User: What is the target here, and what are we starting from?

Target sequence: MPDGAMRIDQWLWFARLCKSRGLAQTLIGQGLVRLNRQAVAKAGTPLRPGDEVALPQGRQQLRLKVLALAGRRGPAAEAAGLYLLLDRLPRDDDV

Starting nanobody: DVQLQASGGGSVQAGGSLRLSCVASQNIFSTSPSGWYRQVPGSQRERVALIIEDMLFYAGSVEGRFTISRDNAKNSIYLQMNNLKPEDSAVYYCRATLGRDYWGQGTQVTVSS

Modelled complex:
Amino acid sequence: MPDGAMRIDQWLWFARLCKSRGLAQTLIGQGLVRLNRQAVAKAGTPLRPGDEVALPQGRQQLRLKVLALAGRRGPAAEAAGLYLLLDRLPRDDDV
Amino acid sequence: DVQLQASGGGSVQAGGSLRLSCVASQNIFSTSPSGWYRQVPGSQRERVALIIEDMLFYAGSVEGRFTISRDNAKNSIYLQMNNLKPEDSAVYYCRATLGRDYWGQGTQVTVSS
């Protein structure tokens, strides 16, 4: 992994944006996660502070800015500090 | 090994409705990513609808007209297709992923103008 980066699937799990790493991997494999407005094809795609990430969560689409990487899946308050939520919009159910 | 069996296809006039069913030989749909795909001859299969956990996703071309659903008691998923158009004509395949991909055998949908 390049210096100053970590896998996007692991980060989504550590940030508590996905309830499992398997869910993160599934969403990425289906092209439902974006990194800097580009669909992510590989779960191991490098993610860095300052990146923008978009993903579905429930019936919403989230857009967020990465503030920090993580070494673990910590408590919810720690996880919430890893990103800045930019938008939370209703999802139109498109694939 | 899991077997998926798709049914419910047929011929219908434009504006009509069909309901597709996919039955699994064992409990796979309750926890596994599942969905419906379609294919016309000479083209790649295209994604139509997905269930991932409790999230539902639809292709833009079918949104508002098609509804995917799951009945865990019957080991089944369904696709309710309303307001059908000739461009919906295809072989429809169900899919589920549990360690690997499992596909149904397909069911033909033909929509005449």
């Amino acid at each position: 992994m390049p210096d100053g980066a970590m896998r996007i699937d692991q980060w989504l799990w550590f940030a508590r944006l996905c309830k499992s790493r398997g869910l993160a991997q599934t969403l990425i494999g289906q092209g439902l996660v974006r990194l800097n407005r580009q669909a992510v094809a590989k779960a191991g795609t490098p993610l860095r502070p300052g990146d923008e990430v978009a993903l579905p969560q429930g019936r919403q689409q989230l857009r967020l800015k990465v503030l920090a990487l993580a070494g673990r899946r910590g408590p919810a308050a720690e996880a919430a500090g890893l990103y800045l939520l930019l938008d939370r919009l209703p999802r139109d159910d498109d694939v | 090994d899991v077997q998926l069996q798709a049914s419910g296809g047929g011929s219908v006039q434009a504006g009509g409705s069909l309901r597709l069913s996919c039955v699994a030989s064992q409990n796979i749909f309750s926890t596994s990513p599942s969905g419906w795909y379609r294919q016309v001859p000479g083209s790649q299969r295209e994604r139509v609808a997905l269930i991932i956990e409790d999230m539902l996703f639809y292709a833009g071309s079918v949104e508002g007209r098609f509804t995917i659903s799951r009945d865990n008691a019957k080991n089944s998923i369904y696709l309710q297709m309303n307001n059908l158009k000739p461009e919906d004509s295809a072989v429809y395949y169900c899919r589920a992923t549990l360690g690997r991909d499992y596909w149904g055998q397909g069911t033909q949908v033909t929509v005449s103008s």

Expert: The target is heat shock protein 15 from the bacterium Magnetospirillum, possibly just one domain of it. The binder is a nanobody, a single antibody domain that recognises its target mainly through three loops, CDR1 to CDR3. Residues are counted straight along each chain as shown, not by an antibody numbering scheme. The structures, and every gain, loss or tie in binding discussed here, are computed estimates, not measurements.

User: What does the binding site look like?

Expert: On the target, one helix offers Leu23, Thr26, Leu27 and Gln30, with Lys19 and Leu32 in loops nearby. Pro56 and Gln57 lie in strands, next to Gly58. A loop near the chain's end adds Arg91, three acidic residues (Asp92, Asp93, Asp94) and Val95. So the surface mixes greasy patches with strong charge. The starting nanobody meets it mostly through CDR2, with help from CDR1 and the framework.

User: Take L50A/I52R/L56I, all in CDR2. Does this mutant weaken or strengthen binding to the target?

Expert: In the reference, here the starting design, the nanobody's Leu50 packs on target Gln30 and Val95, Ile52 packs on Thr26 and Leu27, and the backbone of Leu56 hydrogen-bonds to Arg91. The mutant weakens predicted binding, by a large margin, and the reference stands. The model finds no placement it trusts, so there are no new contacts to read. Putting a charged arginine beside greasy Leu27 may contribute, but three mutations arrive together and none can be blamed alone.

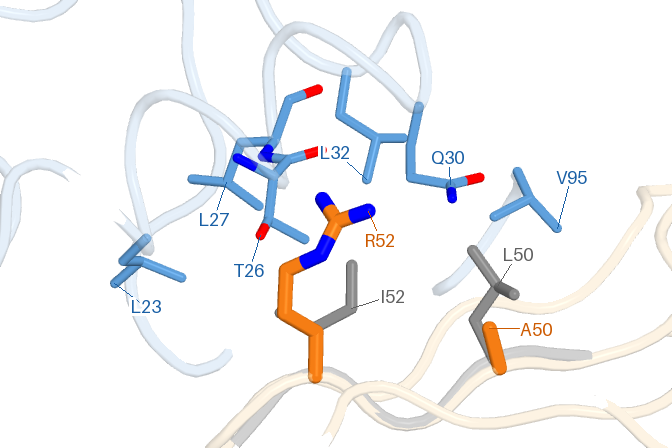
L50A and I52R laid onto the starting pose, with old side chains gray, new ones orange, and target Leu23, Thr26, Leu27, Gln30, Leu32 and Val95 blue. Throughout, dashed lines are the polar contacts of just the one model drawn; only those that persist from model to model count as bonds in the text.

User: Now L56S alone, on the starting design. What verdict would you give it for binding the target?

Expert: Leu56 offers the target only that backbone hydrogen bond to Arg91. The verdict is neutral: predicted binding is about flat, and the mutation is not carried forward. Ser56 keeps the bond, while neighbouring Ile52 loses its packing on Leu27. Since the bond comes from the nanobody's backbone, swapping the side chain probably matters little.

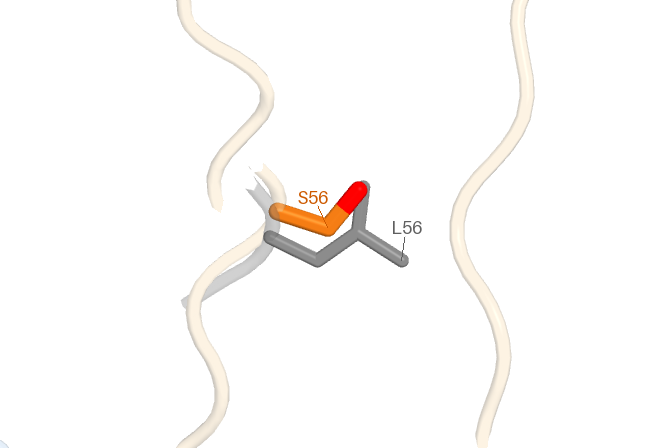
L56S in close-up, with no target residue near enough to be drawn.

User: How does the F57V variant stack up against the reference on binding?

Expert: Phe57, also in CDR2, packs on four target residues: Leu32, Pro56, Arg91 and Val95. The valine variant is predicted to fall far behind, so phenylalanine stays. No trustworthy pose emerges for Val57. Valine is greasy too, but smaller and not aromatic, so it probably cannot fill the same space.

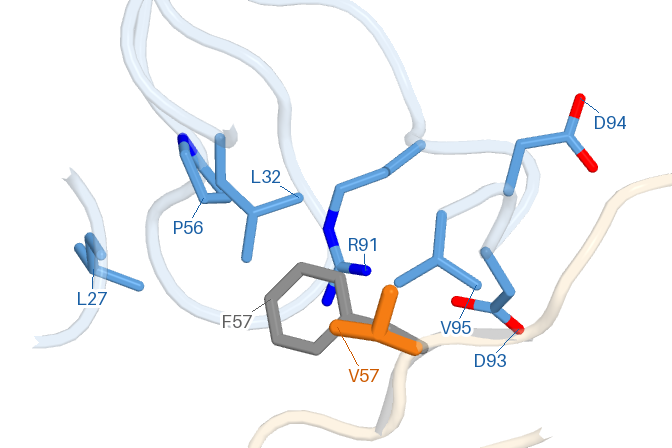
F57V laid onto the earlier pose, near target Leu27, Leu32, Pro56, Arg91, Asp93, Asp94 and Val95.

User: Back to position 56, with a bulky aromatic this time: L56F. Would that be considered an affinity-maturing change?

Expert: The old leucine again contributes its backbone bond to Arg91 and no side-chain contact. The answer is no; predicted affinity stays about flat, and the reference is unchanged. Phe56 makes the same backbone bond and nothing more. Its larger ring seems to find no partner on the target, which fits a side chain that points away from it.

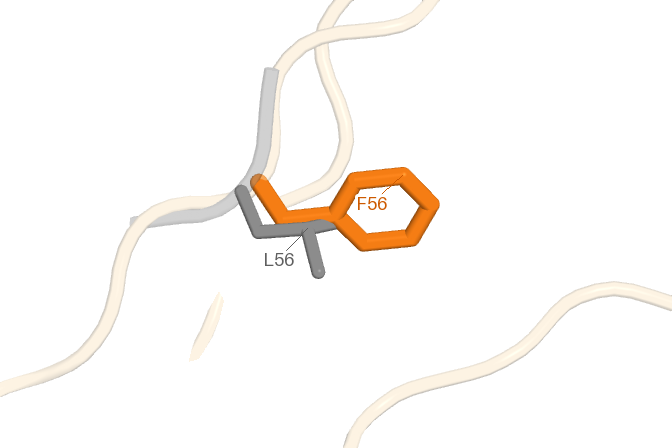
L56F in close-up, with no target residue near enough to be drawn.

User: Consider L56S/Y58R/D101S, two mutations in CDR2 and one in CDR3. Does this mutant still hold onto the target as well as before?

Expert: Besides Leu56's backbone bond, Tyr58 packs on target Asp93 and shares backbone hydrogen bonds with Asp93 and Val95. The nanobody's Asp101 has no steady contact. Yes, it holds on about as well, by prediction, and the reference stays put. Arg58 now forms a salt bridge with Asp94 and packs on Asp93 and Asp94, but its backbone bond to Val95 is gone, as is Ile52's packing on Leu27. A positive side chain suits this acidic loop; the losses may offset that gain.

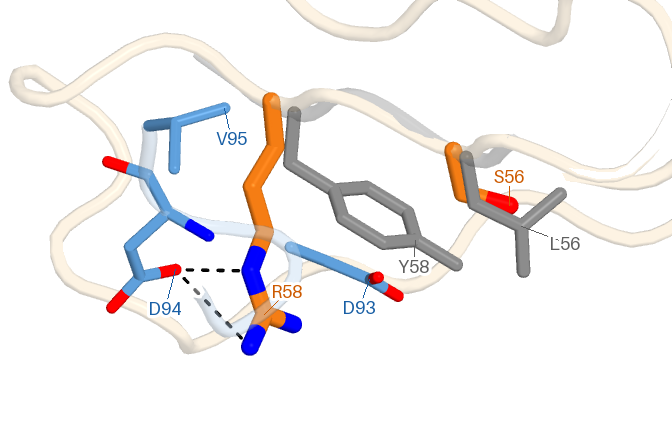
L56S and Y58R in close-up, near target Asp93, Asp94 and Val95.

User: Next, F57L/Y58N/R95N. Does it weaken or strengthen binding?

Expert: Phe57 has its four packing partners and Tyr58 its contacts with Asp93 and Val95, while Arg95 in CDR3 only grazes Gln30. This mutant weakens predicted binding, plainly though not drastically, and is dropped. Leu57 keeps only Arg91, Asn58 has just slight contact with Asp93 and Asp94, Asn95 has nothing steady, and Ile52 loses Leu27. Losing the aromatic ring at 57 is a plausible factor, though the three mutations cannot be separated.

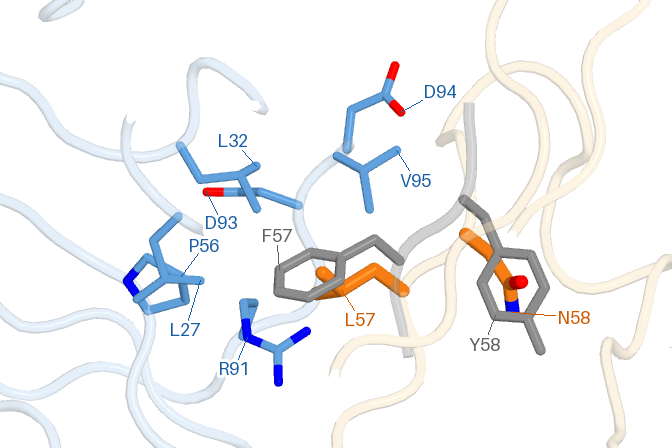
F57L and Y58N in close-up, near target Leu27, Leu32, Pro56, Arg91, Asp93, Asp94 and Val95.

User: What verdict would you give E53R, a charge reversal in CDR2?

Expert: Glu53 forms a salt bridge with the target's Lys19 and packs on Leu23. The verdict is unfavourable: predicted binding goes down, and glutamate is kept. Arg53 still packs on Leu23, but the salt bridge is gone. Nearby, Arg47 loses a hydrogen bond to Gln30, and Ile52 trades Leu27 for Gln30. The likely reason is charge, since arginine and Lys19 are both positive and should repel.

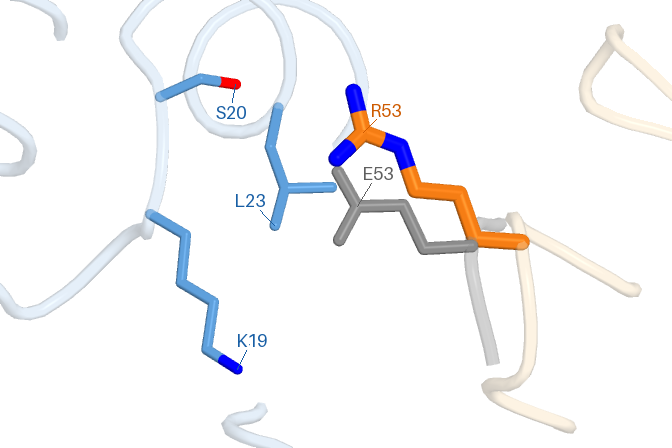
E53R in close-up, near target Lys19, Ser20 and Leu23.

User: How does F57D stack up against the reference?

Expert: The residue replaced is the same Phe57, packed on Leu32, Pro56, Arg91 and Val95. The aspartate variant is far behind in the predictions, and the reference holds. The model cannot place it with confidence. Opposite charges might have paired Asp57 with Arg91, but a small charged group is a poor substitute for an aromatic ring among greasy neighbours, which probably outweighs that.

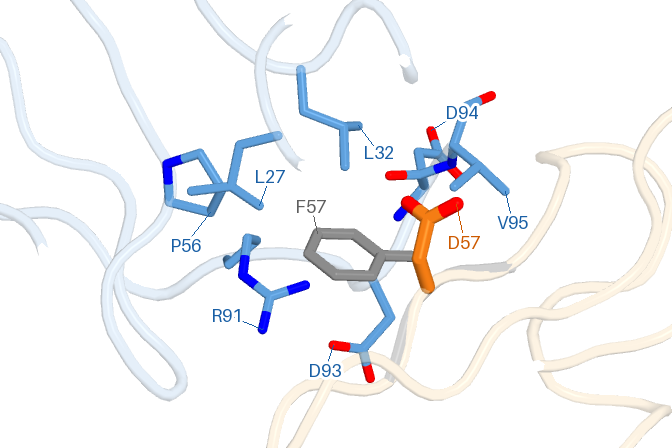
F57D laid onto the earlier pose, near target Leu27, Leu32, Pro56, Arg91, Asp93, Asp94 and Val95.

User: Now L56S/Y58R again, this time with G99K in CDR3 and Asp101 left alone. Would this be considered affinity-maturing?

Expert: Leu56 and Tyr58 have the contacts already described, and Gly99 has none that is steady. Yes, the predictions say it matures affinity, so this mutant becomes the new reference. Ser56 keeps its backbone bond to Arg91, and Arg58 packs on Asp94 and forms a salt bridge with it, though Tyr58's backbone bonds and Ile52's contact with Leu27 drop out. Lys99 touches nothing steadily. Added positive charge near an acidic loop may help, but whether the gain over the earlier mutant comes from G99K or from keeping Asp101 is unresolved.

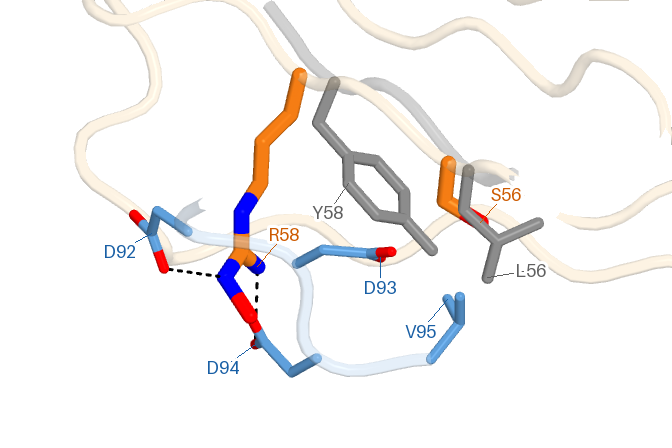
L56S and Y58R in close-up, near target Asp92, Asp93, Asp94 and Val95.

User: On that new reference, try L50A by itself. Does it still hold onto the target as well as before?

Expert: Leu50 now packs on Gln30 alone. No, it is predicted to hold on far less well, and leucine stays. Ala50 gets no confident placement. With only one mutation in play, the loss belongs to position 50: alanine is probably too small to replace leucine's greasy bulk.

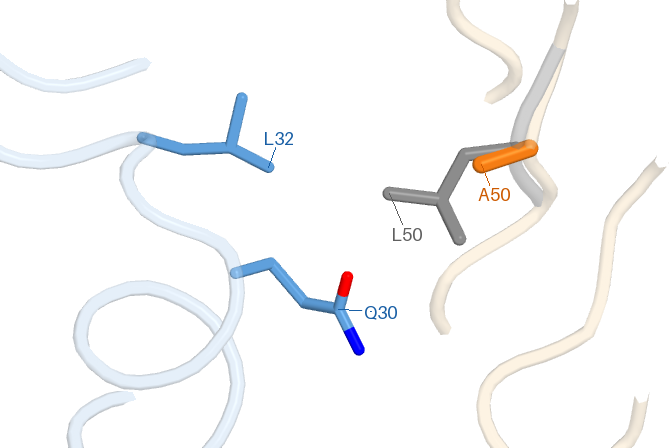
L50A laid onto the earlier pose, near target Gln30 and Leu32.

User: What about L50Q/M55L/S56P, all within CDR2? Weaker or stronger?

Expert: Leu50 packs on Gln30, Met55 spreads over Leu23, Leu27, Pro56, Gln57 and Gly58, and Ser56 gives its backbone bond to Arg91. Predicted binding is much weaker, and nothing is carried forward. Again there is no reliable pose. Glutamine is polar where leucine was greasy, which may well hurt, but the mutant does not show how the damage divides among the three.

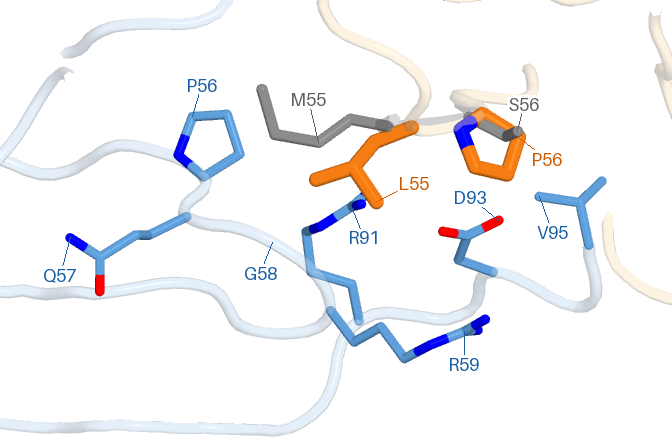
M55L and S56P laid onto the earlier pose, near target Pro56, Gln57, Gly58, Arg59, Arg91, Asp93 and Val95.

User: And your verdict on P33R/S56A/R58A, which reaches into CDR1?

Expert: Pro33 packs on the target's Thr26, Ser56 makes the backbone bond to Arg91, and Arg58 packs on Asp94 and pairs with it in a salt bridge. The verdict is unfavourable, with a large predicted drop, so the reference remains. No confident pose supports new contacts. Alanine at 58 carries no charge to pair with Asp94, a likely part of the loss, though P33R may matter as much.

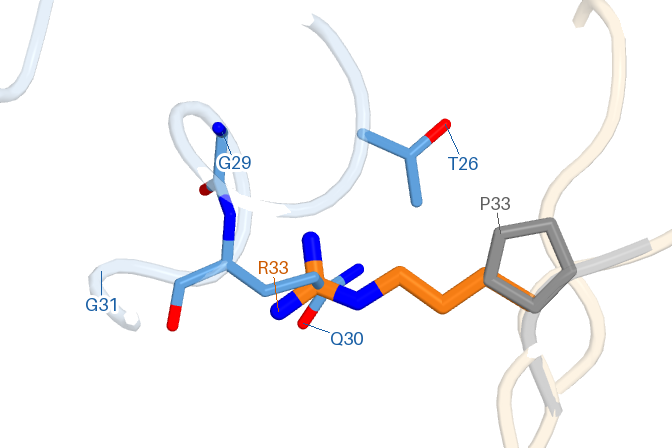
P33R laid onto the earlier pose, near target Thr26, Gly29, Gln30 and Gly31.

User: How does P33Y/E53I/R58H compare with the reference?

Expert: Pro33 sits on Thr26, Glu53 now packs on Leu23 without a steady salt bridge, and Arg58 holds Asp94. This mutant lands far behind in the predictions and is set aside. The model has no dependable placement for it. Histidine is usually less positively charged than arginine, so a weaker grip on Asp94 is one possible cause among three.

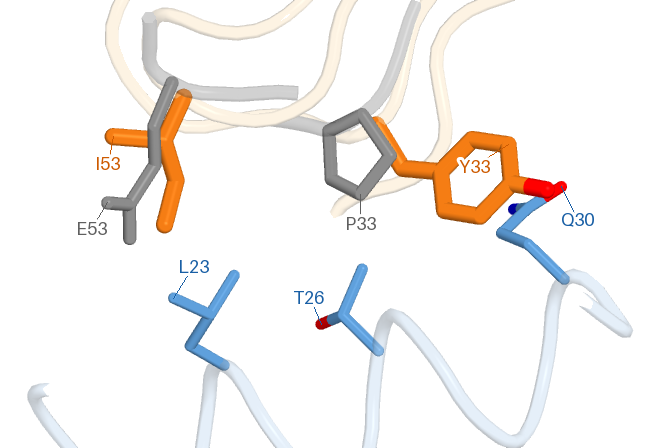
P33Y and E53I laid onto the earlier pose, near target Leu23, Thr26 and Gln30.

User: Would P33I/I52L/S56Y, a greasier set, count as affinity-maturing?

Expert: Pro33 and Ile52 both pack on Thr26, and Ser56 has its backbone bond to Arg91. No, it is predicted to erode affinity badly, and the reference is untouched. Once more the pose is unreliable. Isoleucine and leucine are similar in size and greasiness, so simple chemistry does not explain the scale of the loss, and the mutations cannot be told apart.

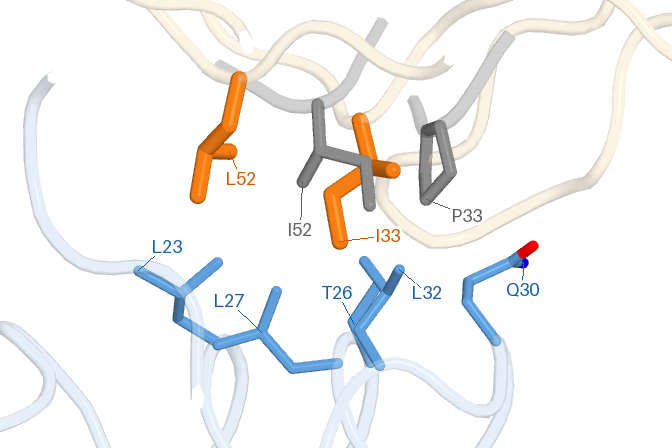
P33I and I52L in close-up, near target Leu23, Thr26, Leu27, Gln30 and Leu32.

User: Try S56K alone. Does the nanobody still hold on as well?

Expert: Ser56 contributes its backbone bond to Arg91. Yes, just about as well by prediction, so serine simply stays. Lys56 keeps that bond and gains no steady contact. As with L56S and L56F, the contact probably survives because it belongs to the backbone.

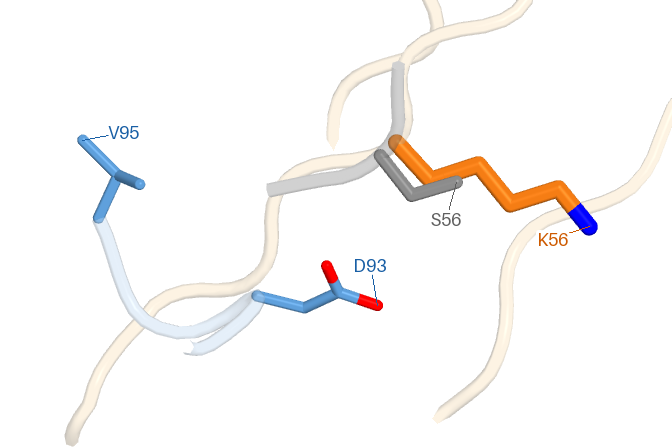
S56K in close-up, near target Asp93 and Val95.

User: Then T97D, a single mutation in CDR3. Does it weaken or strengthen binding?

Expert: Thr97 has no steady contact with the target. The mutation strengthens predicted binding, and this mutant takes over as the reference. Asp97 makes no steady contact either. Nearby, Leu98 starts packing on Gln30, while Met55 lets go of Leu23. The gain belongs to T97D, but these small shifts do not clearly explain it.

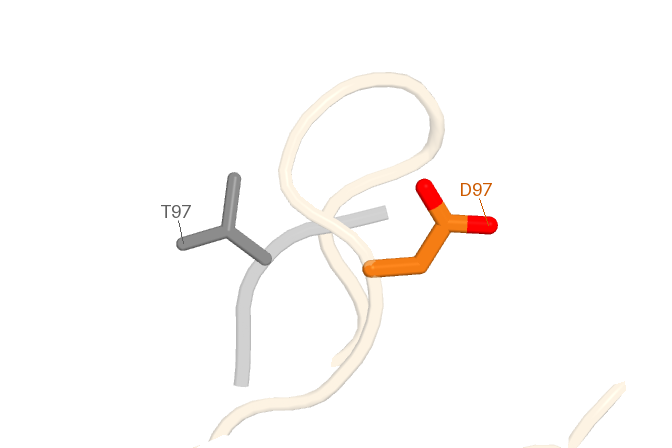
T97D in close-up, with no target residue near enough to be drawn.

User: On this reference, what verdict for F57Y, which keeps the aromatic ring?

Expert: Phe57 still packs on Leu32, Pro56, Arg91 and Val95. The verdict is unfavourable, with a large predicted fall, and phenylalanine stays. Tyr57 keeps all those partners but Val95. The nanobody's Tyr37, Arg95 and Asp97 gain hydrogen bonds to Gln30, yet Arg47 loses one there, and Met55 loses Leu27 and Pro56. Tyrosine's added polar hydroxyl may sit badly in a greasy spot, though the contacts alone do not account for so large a drop.

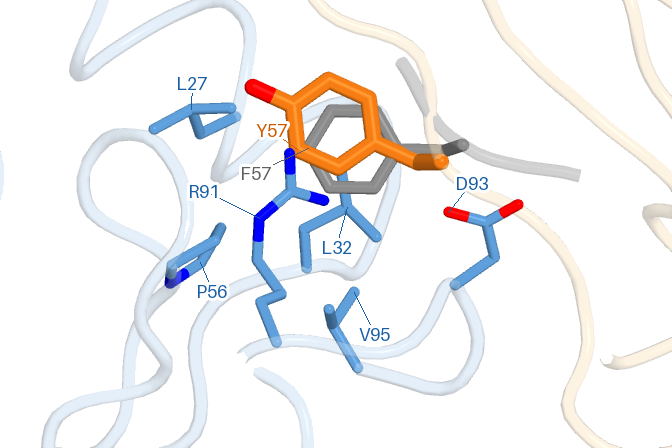
F57Y in close-up, near target Leu27, Leu32, Pro56, Arg91, Asp93 and Val95.

User: How does E53D/M55L/A59K stack up?

Expert: Glu53 packs on Leu23, Met55 on Leu27, Pro56, Gln57 and Gly58, and Ala59 only brushes Asp94 and Val95. The mutant is far behind the reference by prediction and is not kept. Asp53 barely reaches Lys19 and Leu23, Leu55 keeps only Gly58, and Lys59 is no closer than alanine was. Aspartate has glutamate's charge on a shorter side chain, which may cost reach, but the shares of blame stay unknown.

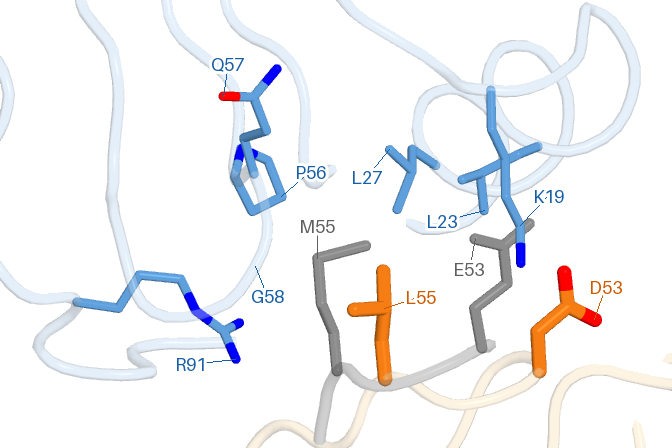
E53D and M55L in close-up, near target Lys19, Leu23, Leu27, Pro56, Gln57, Gly58 and Arg91.

User: So which design comes out best overall?

Expert: The T97D mutant, which carries L56S/Y58R/T97D/G99K relative to the start. It is predicted to bind far better than the starting design, through an interface modelled with moderate confidence.

Best design: DVQLQASGGGSVQAGGSLRLSCVASQNIFSTSPSGWYRQVPGSQRERVALIIEDMSFRAGSVEGRFTISRDNAKNSIYLQMNNLKPEDSAVYYCRADLKRDYWGQGTQVTVSS

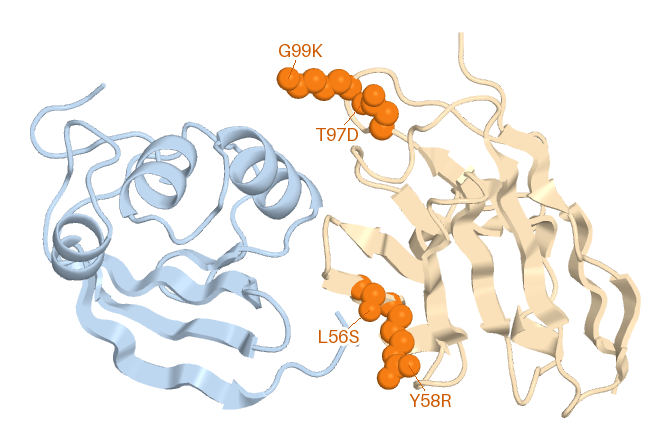
The whole final complex, target pale blue and nanobody pale orange, with the side chains that differ from the start as orange spheres.

User: What does this target want from a binder?

Expert: The predictions favor a greasy CDR2 core with charge matched around it. Position 57 is the clearest case: phenylalanine packs on Leu32, Pro56, Arg91 and Val95, and valine, aspartate and even tyrosine each cost a lot alone. Position 50 wants leucine's bulk against Gln30; alanine alone is very costly, and glutamine fails in company.

Pro33, Ile52 and Met55 look worth keeping for their contacts with the helix and, for Met55, the Pro56 to Gly58 stretch. That advice is softer, because they change only alongside other mutations.

At the edges, charge matters. Near Lys19, glutamate at 53 is favored over arginine. Near Asp94, arginine at 58 forms a salt bridge and features in the best design, though its own share of the gain is never isolated. Position 56 tolerates serine, phenylalanine or lysine, since its backbone makes the contact, so it is a poor place to seek affinity.

In CDR3, T97D helps by itself for reasons the contacts leave open, and G99K appears only in a winning combination. What to avoid is shrinking or adding polarity to the greasy core, placing positive charge by Lys19, and changing several contact residues at once.